# Design review: a nanobody against a Kitasatospora anti-sigma factor antagonist

The starting design is a 124-residue nanobody that sits against a largely helical face of an anti-sigma factor antagonist from an unclassified Kitasatospora. All structures and binding effects described here come from computation, not measurement.

Target, possibly one domain of the protein: MSDTPGREIAAVVRETGTGPVIEVSGDLDIDQVDVLHAVFNQVLLRTPAPSVVLVDLWAVPFCDSSGLNELLRARLQAEQRGTLLALARPSRQVVRLLDVTGTDQVFEVTEGPPARSA

Starting nanobody: EVQLVESGGGLVQPGGSLRLSCAASGRIDDVVRMGWYRQAPGKGRELVAGITVFIGLTGYADSVKGRFTISRDNAKNTLYLQMNSLRPEDTAVYYCAFVSLGFDGGDPYLHYYWGQGTLVTVSS

A model of the two together, with the target as the first chain:
């Protein structure tokens, strides 16, 4: 048994002083979309609406069209709530995807979320 | 072999309206954007209007904002351009494009499928 069982965690919410951070891991594709969608709803439908939400993509090596569509949907949902949704630490592949598709101007992109405390 | 077919072009007076349609003859996988481009005589091809497939975000050239509306049929890969308040400077061959997203070793790239074009002439 070389395969160690592990939880595949598509997205985890971390609370920070600047607001929620959604830490995404693994490939952003059709297999992750339903899980990521649920986490976006958990965060973006809060009362009161957060001012800023970061989506930390450090652990996302690959994003396809399904993943991109979910990020775009979340961005629209955030806009309807007055929330700034920003992408943090996208990989080279994700940066290329945003550039090639012309969606880099749709998102605020940052270098990283606040450091984890623990 | 997939072909895009435009229709709805023609001659119209200034201030008039036309509706362009574009249909694909078959399936194109992973279409991420659809758009209308135009090419006036002696000029390069320019983007007029685009729409993202998954969430329906639209974008327009400044010269057509408020006058043109892009839309698609959700059940079909059919793209429309409603053109209102037409002006002589809108005279051009209008092309539809379906843009598919592919990956080569994880590297994204775009592949454009083009129609043959439909002529729109705005003249008295």
């Amino acid at each position: 048994m070389s395969d160690t069982p592990g939880r595949e965690i598509a997205a985890v919410v971390r609370e920070t002083g600047t607001g929620p951070v959604i830490e995404v891991s693994g490939d952003l594709d059709i297999d992750q979309v339903d899980v990521l969608h649920a986490v976006f709803n958990q965060v973006l439908l809060r009362t009161p609406a957060p001012s800023v939400v970061l989506v930390d993509l450090w652990a996302v090596p690959f994003c396809d069209s399904s993943g991109l569509n979910e990020l775009l949907r979340a961005r629209l949902q955030a806009e309807q709530r007055g929330t700034l949704l920003a992408l943090a630490r996208p990989s080279r592949q994700v940066v290329r995807l945003l550039d090639v598709t012309g969606t880099d101007q749709v998102f605020e992109v940052t270098e990283g979320p606040p450091a984890r405390s623990a | 072999e997939v072909q895009l077919v435009e229709s709805g072009g023609g001659l119209v007076q200034p201030g008039g309206s036309l509706r362009l349609s574009c249909a694909a003859s078959g399936r194109i996988d992973d279409v991420v954007r659809m758009g209308w481009y135009r090419q006036a005589p002696g000029k390069g091809r320019e983007l007029v209007a685009g729409i993202t497939v998954f969430i329906g975000l639209t974008g327009y050239a400044d010269s057509v904002k408020g006058r043109f509306t892009i839309s698609r049929d959700n059940a079909k890969n059919t793209l429309y351009l409603q053109m209102n308040s037409l002006r002589p400077e809108d005279t051009a061959v209008y092309y539809c494009a379906f843009v598919s997203l592919g990956f080569d070793g994880g590297d994204p790239y775009l592949h454009y499928y083009w129609g043959q074009g439909t002529l729109v002439t705005v003249s008295s």

Numbering runs sequentially along each chain, without an antibody scheme. CDR3 supplies most of the contact: its Leu101, Phe103 and Pro108 surround target Leu97, Leu110 rests against target Val100, and the Gly106 backbone hydrogen-bonds to target Gln93. In CDR2, Phe54 meets target Ser65 and Asn69, and Ile55 meets target Leu72. In CDR1, Arg33 hydrogen-bonds to the backbone of target Thr101.

Each round makes substitutions in the working design, the best nanobody so far, and is compared with it.

## Round 1: p.Phe103Trp and p.Tyr109Phe

The variant with p.Phe103Trp and p.Tyr109Phe is predicted to bind more weakly than the working design. Phe103 normally lies against target Phe62, Asp64 and Leu97, while Tyr109 only grazes target Val100. The variant cannot be placed reliably. Tryptophan may be too bulky here, but the two CDR3 changes are not separated.

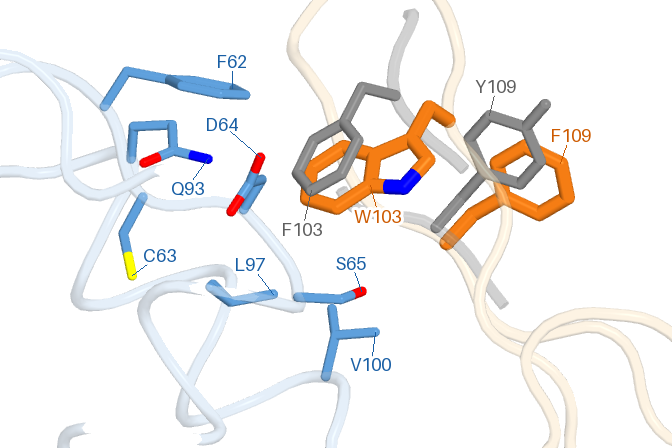
p.Phe103Trp and p.Tyr109Phe with target Phe62, Asp64, Leu97 and Val100; old side chains are gray, new ones orange and target residues blue. Here and below, any dashes link polar atoms that lie close in one sampled model; some don't hold up in repeat predictions, and the text doesn't count them.

## Round 2: p.Arg33Tyr, p.Ile55Thr and p.Pro108Leu

For predicted binding, combining p.Arg33Tyr, p.Ile55Thr and p.Pro108Leu is detrimental. It replaces the hydrogen-bonding arginine, puts a polar group where Ile55 meets target Leu72, and removes the proline ring from target Arg96, Leu97 and Val100. No dependable binding mode emerges, and any of the three could be responsible.

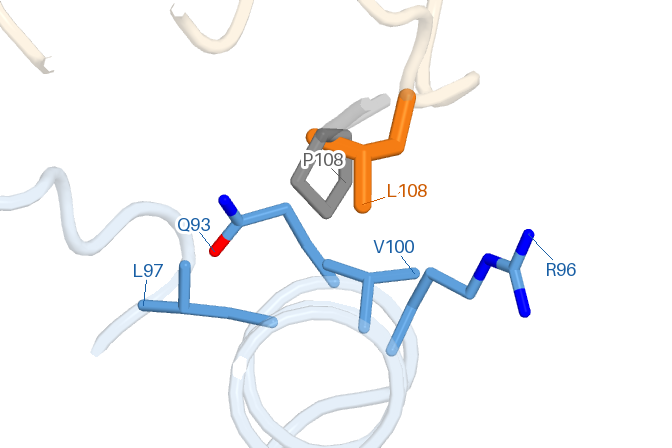
p.Pro108Leu with target Arg96, Leu97 and Val100.

## Round 3: p.Leu110Trp

With p.Leu110Trp, the modelled interaction suffers. Leucine makes a small hydrophobic contact with target Val100, whereas the tryptophan variant has no well-defined position on the target. This part of CDR3 may lack room for an indole.

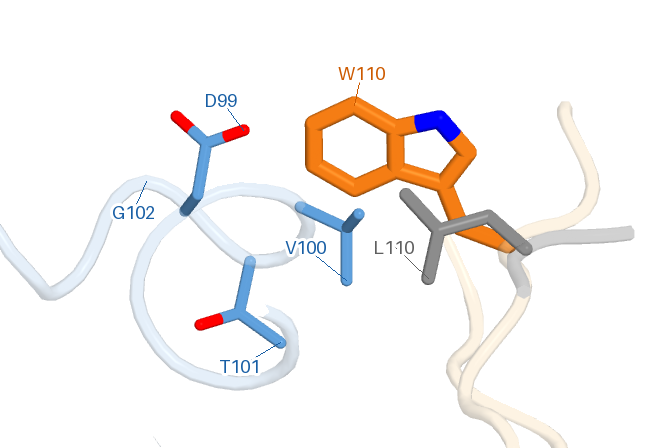
p.Leu110Trp with target Val100 and Thr101.

## Round 4: p.Gly105Tyr and p.Gly106Pro

Together, p.Gly105Tyr and p.Gly106Pro are a predicted improvement on the working design. Gly105 has no lasting contact, but tyrosine reaches the ring of target Phe62. Pro106 keeps the backbone hydrogen bond to target Gln93, presumably through its carbonyl. Elsewhere, Arg33 now bonds to the backbone of target Val100, and Ile55 gains target Val106.

Replacing two glycines plausibly stiffens CDR3 while adding aromatic contact, though neither substitution can be credited alone. Both are carried forward.

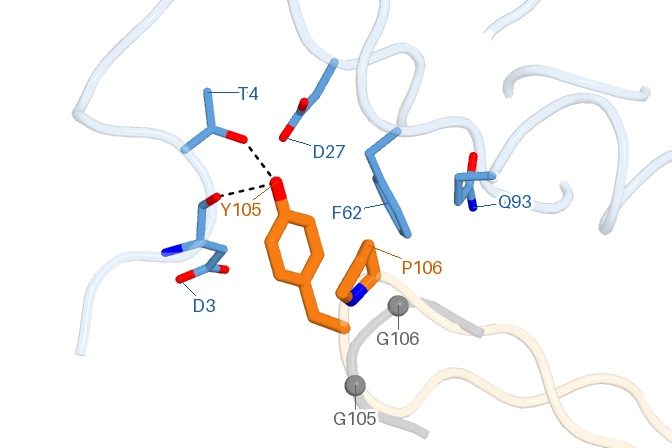
p.Gly105Tyr and p.Gly106Pro with target Asp27, Phe62 and Gln93.

## Round 5: p.Arg33Met, p.Leu57Thr and p.Tyr105Gln

Binding of the p.Arg33Met, p.Leu57Thr and p.Tyr105Gln variant is computed to be weaker than that of the working design. Methionine cannot donate arginine's hydrogen bond, and glutamine offers no ring to target Phe62. Leu57 has only a glancing contact with target Gln105 to lose. The variant's placement is uncertain, so the cause stays unresolved.

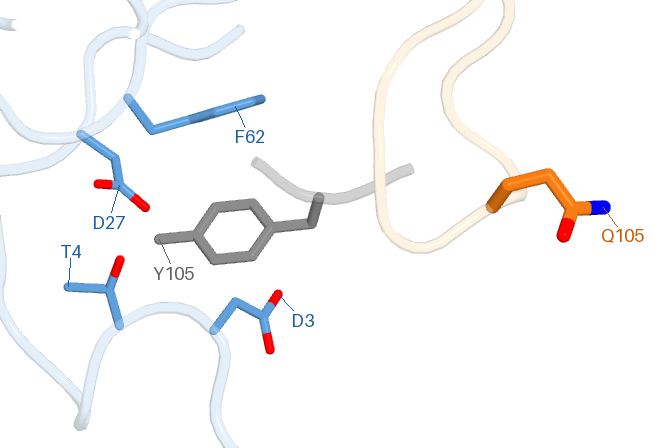
p.Tyr105Gln, laid onto the earlier design's pose, with target Asp27 and Phe62.

## Round 6: p.Phe54Leu

As far as predicted binding goes, p.Phe54Leu is beneficial. In the working design, this CDR2 phenylalanine spans target Leu68, Asn69, Leu72, Thr101 and Thr103. Leucine retains target Leu68, Leu72 and Thr103, and nanobody Thr52 gains contact with target Gly102. A smaller hydrophobic side chain may let the loop settle better despite touching less. The substitution joins the working design.

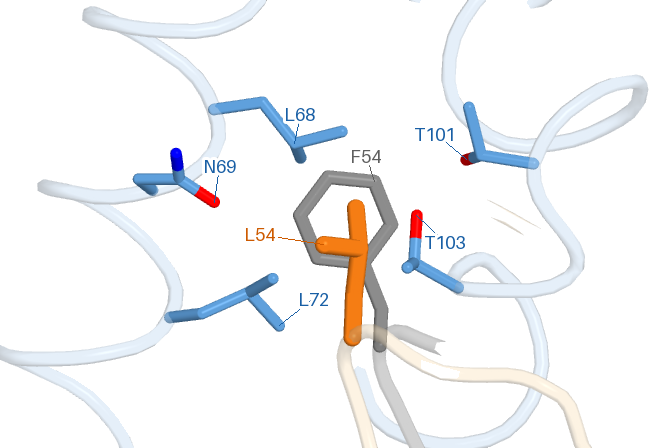
p.Phe54Leu with target Leu68, Asn69, Leu72, Thr101 and Thr103.

## Round 7: p.Ile28Leu

Under p.Ile28Leu, the predicted interaction suffers badly. Neither side chain at this CDR1 position holds a contact with the target. Yet Val32 leaves target Thr101, Arg33 loses its bond to target Val100, and Thr52 leaves target Gly102. New contacts from Leu54 to target Asn69 and Ile55 to target Leu72 do not compensate. The effect seems indirect, perhaps through the shape of CDR1.

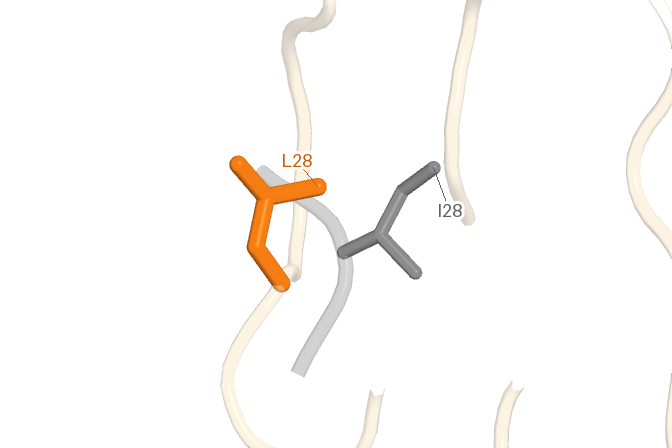
p.Ile28Leu, with the old binder laid onto the new pose and no target residue close enough to draw.

## Round 8: p.Arg33Leu, p.Phe103Val and p.Pro106Val

The set p.Arg33Leu, p.Phe103Val and p.Pro106Val is a large predicted regression. It removes the arginine that bonds to target Val100, shrinks the side chain covering target Phe62, Asp64 and Leu97, and frees the backbone beside target Gln93. No credible complex results, and the loss cannot be divided among the three.

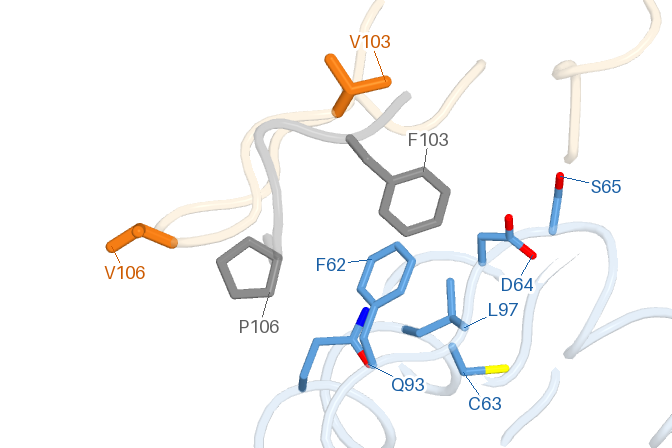
p.Phe103Val and p.Pro106Val, laid onto the earlier design's pose, with target Phe62, Asp64, Gln93 and Leu97.

## Round 9: p.Val32Glu, p.Arg33Tyr and p.Phe103Asn

The variant carrying p.Val32Glu, p.Arg33Tyr and p.Phe103Asn is expected to bind far more weakly than the working design. A charge replaces the valine against target Thr101, the arginine goes, and a small amide replaces the ring beside target Phe62 and Leu97. No reliable pose is found. Polar groups may suit these surfaces poorly, but no change is isolated.

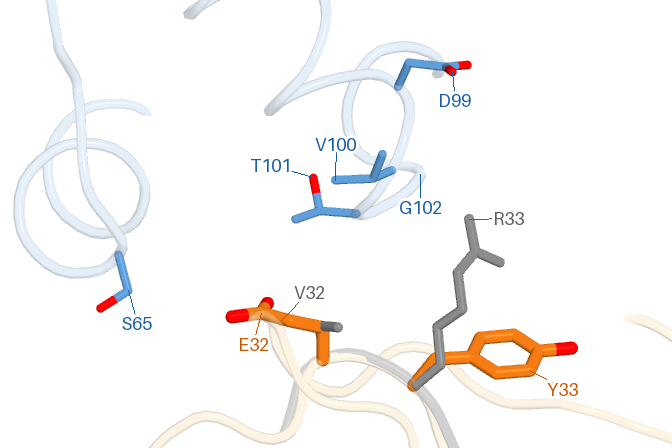
p.Val32Glu and p.Arg33Tyr, laid onto the earlier design's pose, with target Val100 and Thr101.

## Round 10: p.Leu57Lys and p.Pro108Ile

Pairing p.Leu57Lys with p.Pro108Ile is detrimental to modelled binding. Lysine hydrogen-bonds to target Gln105, which leucine only brushes, and Tyr105 gains a hydrogen bond to target Asp27. However, Ile108 keeps target Arg96 and Leu97 but misses Val100, and nanobody Leu101 loses target Ser65, Leu97 and Thr101. The lost CDR3 packing appears to outweigh the polar gains.

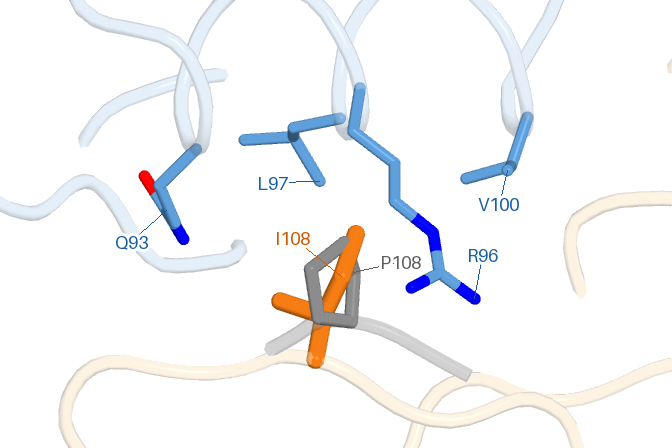
p.Pro108Ile with target Arg96, Leu97 and Val100.

## Round 11: p.Arg33Ile

With p.Arg33Ile alone, the computed interaction suffers severely. Isoleucine leans on target Thr101 but cannot hydrogen-bond to the Val100 backbone. Val32, Thr52 and Leu54 lose target Thr101, Gly102 and Thr103, respectively, while CDR2 picks up target Asn69, Leu72 and Val106. The arginine probably holds the nanobody in register, consistent with the predicted losses in every earlier variant lacking it.

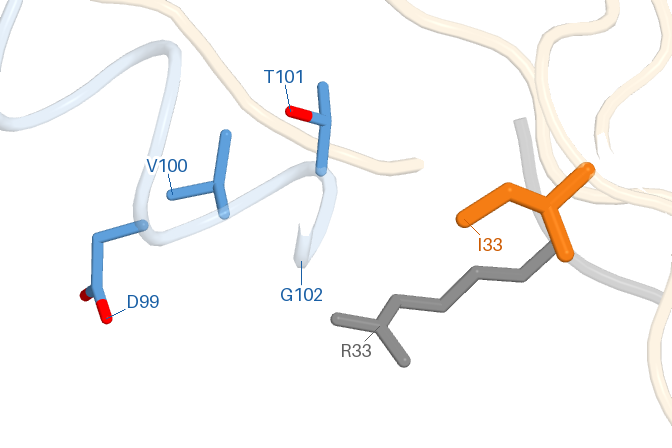
p.Arg33Ile with target Val100, Thr101 and Gly102.

## Round 12: p.Leu57Ser

The substitution p.Leu57Ser is a predicted step back from the working design. Serine loses even leucine's marginal contact with target Gln105. Thr52 also leaves target Gly102, Ile55 leaves target Thr103, and Leu101 leaves target Ser65. A side chain this short may give CDR2 too little support.

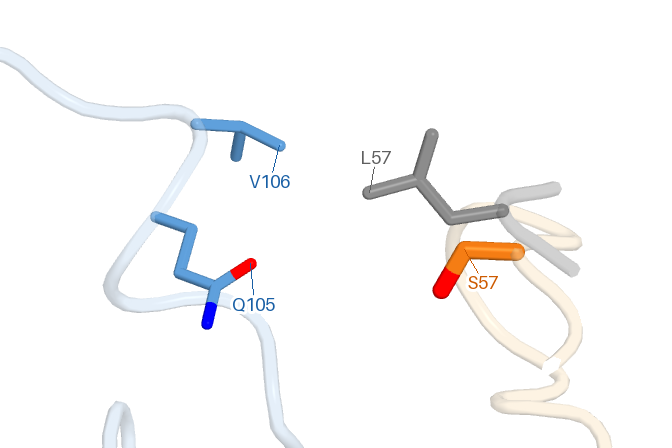
p.Leu57Ser with target Gln105 and Val106.

## Round 13: p.Tyr105Phe

The p.Tyr105Phe variant is predicted to bind much more weakly than the working design. The ring still meets target Phe62, yet the Val32, Arg33 and Thr52 contacts with the target's Val100 to Gly102 stretch disappear. The hydroxyl appears to matter, but the local contacts do not explain why: its residue bonds to target Asp27 in the round 10 variant, not in the working design.

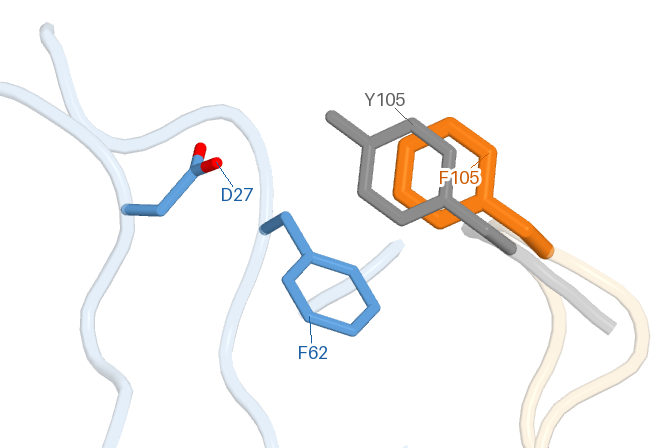
p.Tyr105Phe with target Asp27 and Phe62.

## Round 14: p.Thr52Asn, p.Gly56Asn and p.Leu57Arg

For predicted binding, the combination of p.Thr52Asn, p.Gly56Asn and p.Leu57Arg is strongly beneficial. Asn52 trades threonine's contact with target Gly102 for a hydrogen bond to the target Thr101 backbone. Arg57 hydrogen-bonds to target Gln105, while Asn56, like glycine, makes no persistent contact. Leu54 gains target Thr101 and leaves Leu68 and Leu72, and Val32 loses target Thr101.

CDR2 seems to gain from pairing with polar groups along this edge, although individual contributions are unknown. All three are carried forward.

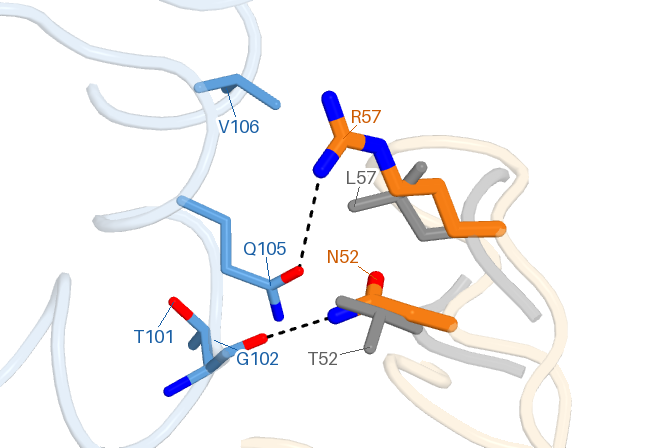
p.Thr52Asn and p.Leu57Arg with target Thr101, Gly102 and Gln105.

## Round 15: p.Leu54Tyr and p.Tyr105Ile

With p.Leu54Tyr and p.Tyr105Ile, the modelled interaction suffers greatly. The nanobody shifts: position 54 moves from target Thr101 and Thr103 to Ser91 and Arg92, and Ile55 loses target Thr103. Ile105 abandons target Phe62 and merely skims Val100. Both changes run against earlier preferences, for leucine at 54 and tyrosine at 105, so either could drive the shift.

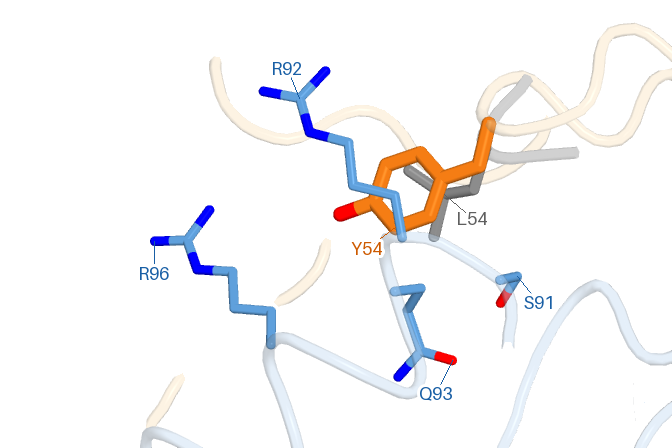
p.Leu54Tyr, with the old binder laid onto the new pose, beside target Ser91 and Arg92.

## Round 16: p.Arg57His and p.Pro108Trp

The pair p.Arg57His and p.Pro108Trp is a large computed regression. Histidine loses the hydrogen bond to target Gln105, only grazing it and target Val106. Trp108 keeps proline's contacts and adds packing and a hydrogen bond at target Gln93, but Pro106 loses its own bond there, and Phe103 leaves target Leu97. The indole may displace its neighbours, though histidine could share the blame.

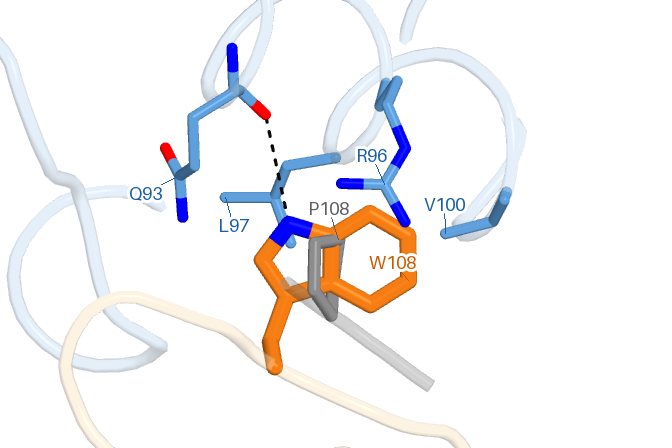
p.Pro108Trp with target Gln93, Arg96, Leu97 and Val100.

## Round 17: p.Pro108Glu

Predicted binding of the p.Pro108Glu variant is far weaker than that of the working design. Glutamate keeps none of proline's contacts with target Arg96, Leu97 and Val100, and forms no salt bridge with that arginine. Phe103 also loses target Phe62, Asp64 and Leu97. Since hydrophobic replacements also appear only in losing variants, proline's compact shape and backbone restraint probably both matter.

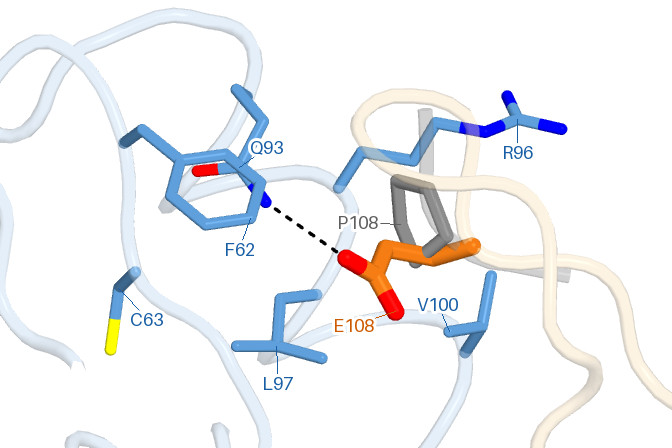
p.Pro108Glu with target Phe62, Arg96, Leu97 and Val100.

## The resulting design

The best design overall is the round 14 variant, with p.Thr52Asn, p.Phe54Leu, p.Gly56Asn, p.Leu57Arg, p.Gly105Tyr and p.Gly106Pro. It is predicted to bind far better than the starting nanobody, and its interface is modelled with confidence.

Final nanobody: EVQLVESGGGLVQPGGSLRLSCAASGRIDDVVRMGWYRQAPGKGRELVAGINVLINRTGYADSVKGRFTISRDNAKNTLYLQMNSLRPEDTAVYYCAFVSLGFDYPDPYLHYYWGQGTLVTVSS

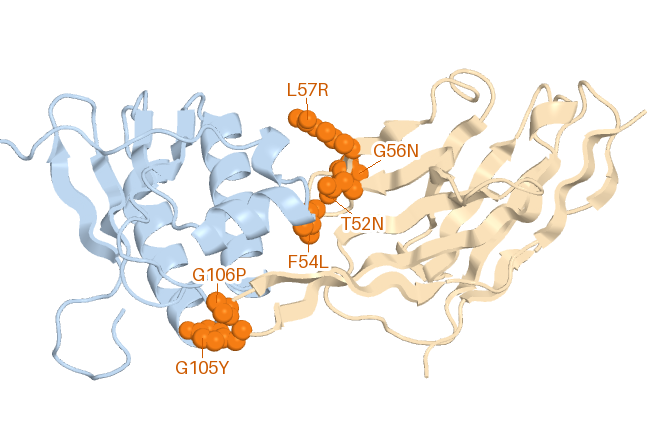
The whole final complex, with the target pale blue, the binder pale orange and side chains that differ from the start as orange spheres.

## What this target wants

The predictions favor a hydrophobic, restrained CDR3 over target Phe62, Leu97 and Val100. Nanobody Leu101 and Phe103 cover target Leu97, Pro108 fits against target Arg96, Leu97 and Val100, Tyr105 meets target Phe62, and the Pro106 backbone bonds to target Gln93. Single substitutions support proline at 108 and tyrosine at 105, whereas Phe103 and Pro106 are varied only in combinations.

Beside this patch, they favor hydrogen-bond donors: Arg33 for the target Val100 backbone, Asn52 for the target Thr101 backbone, and Arg57 for target Gln105, the last two supported only as part of a set. Medium-sized aliphatic side chains at nanobody positions 54 and 55 suit target Thr101, Thr103 and Val106. Nanobody Asp30, never varied, hydrogen-bonds to target Ser65.

The predictions disfavor replacing the nanobody's Arg33 or Pro108, placing tryptophan in CDR3 at the positions tried, and shortening position 57 to serine. Even conservative changes at Ile28 and Tyr105 carry large predicted costs, and a new contact seems to help little when it disturbs the CDR3 packing or the hold on target Val100 and Thr101.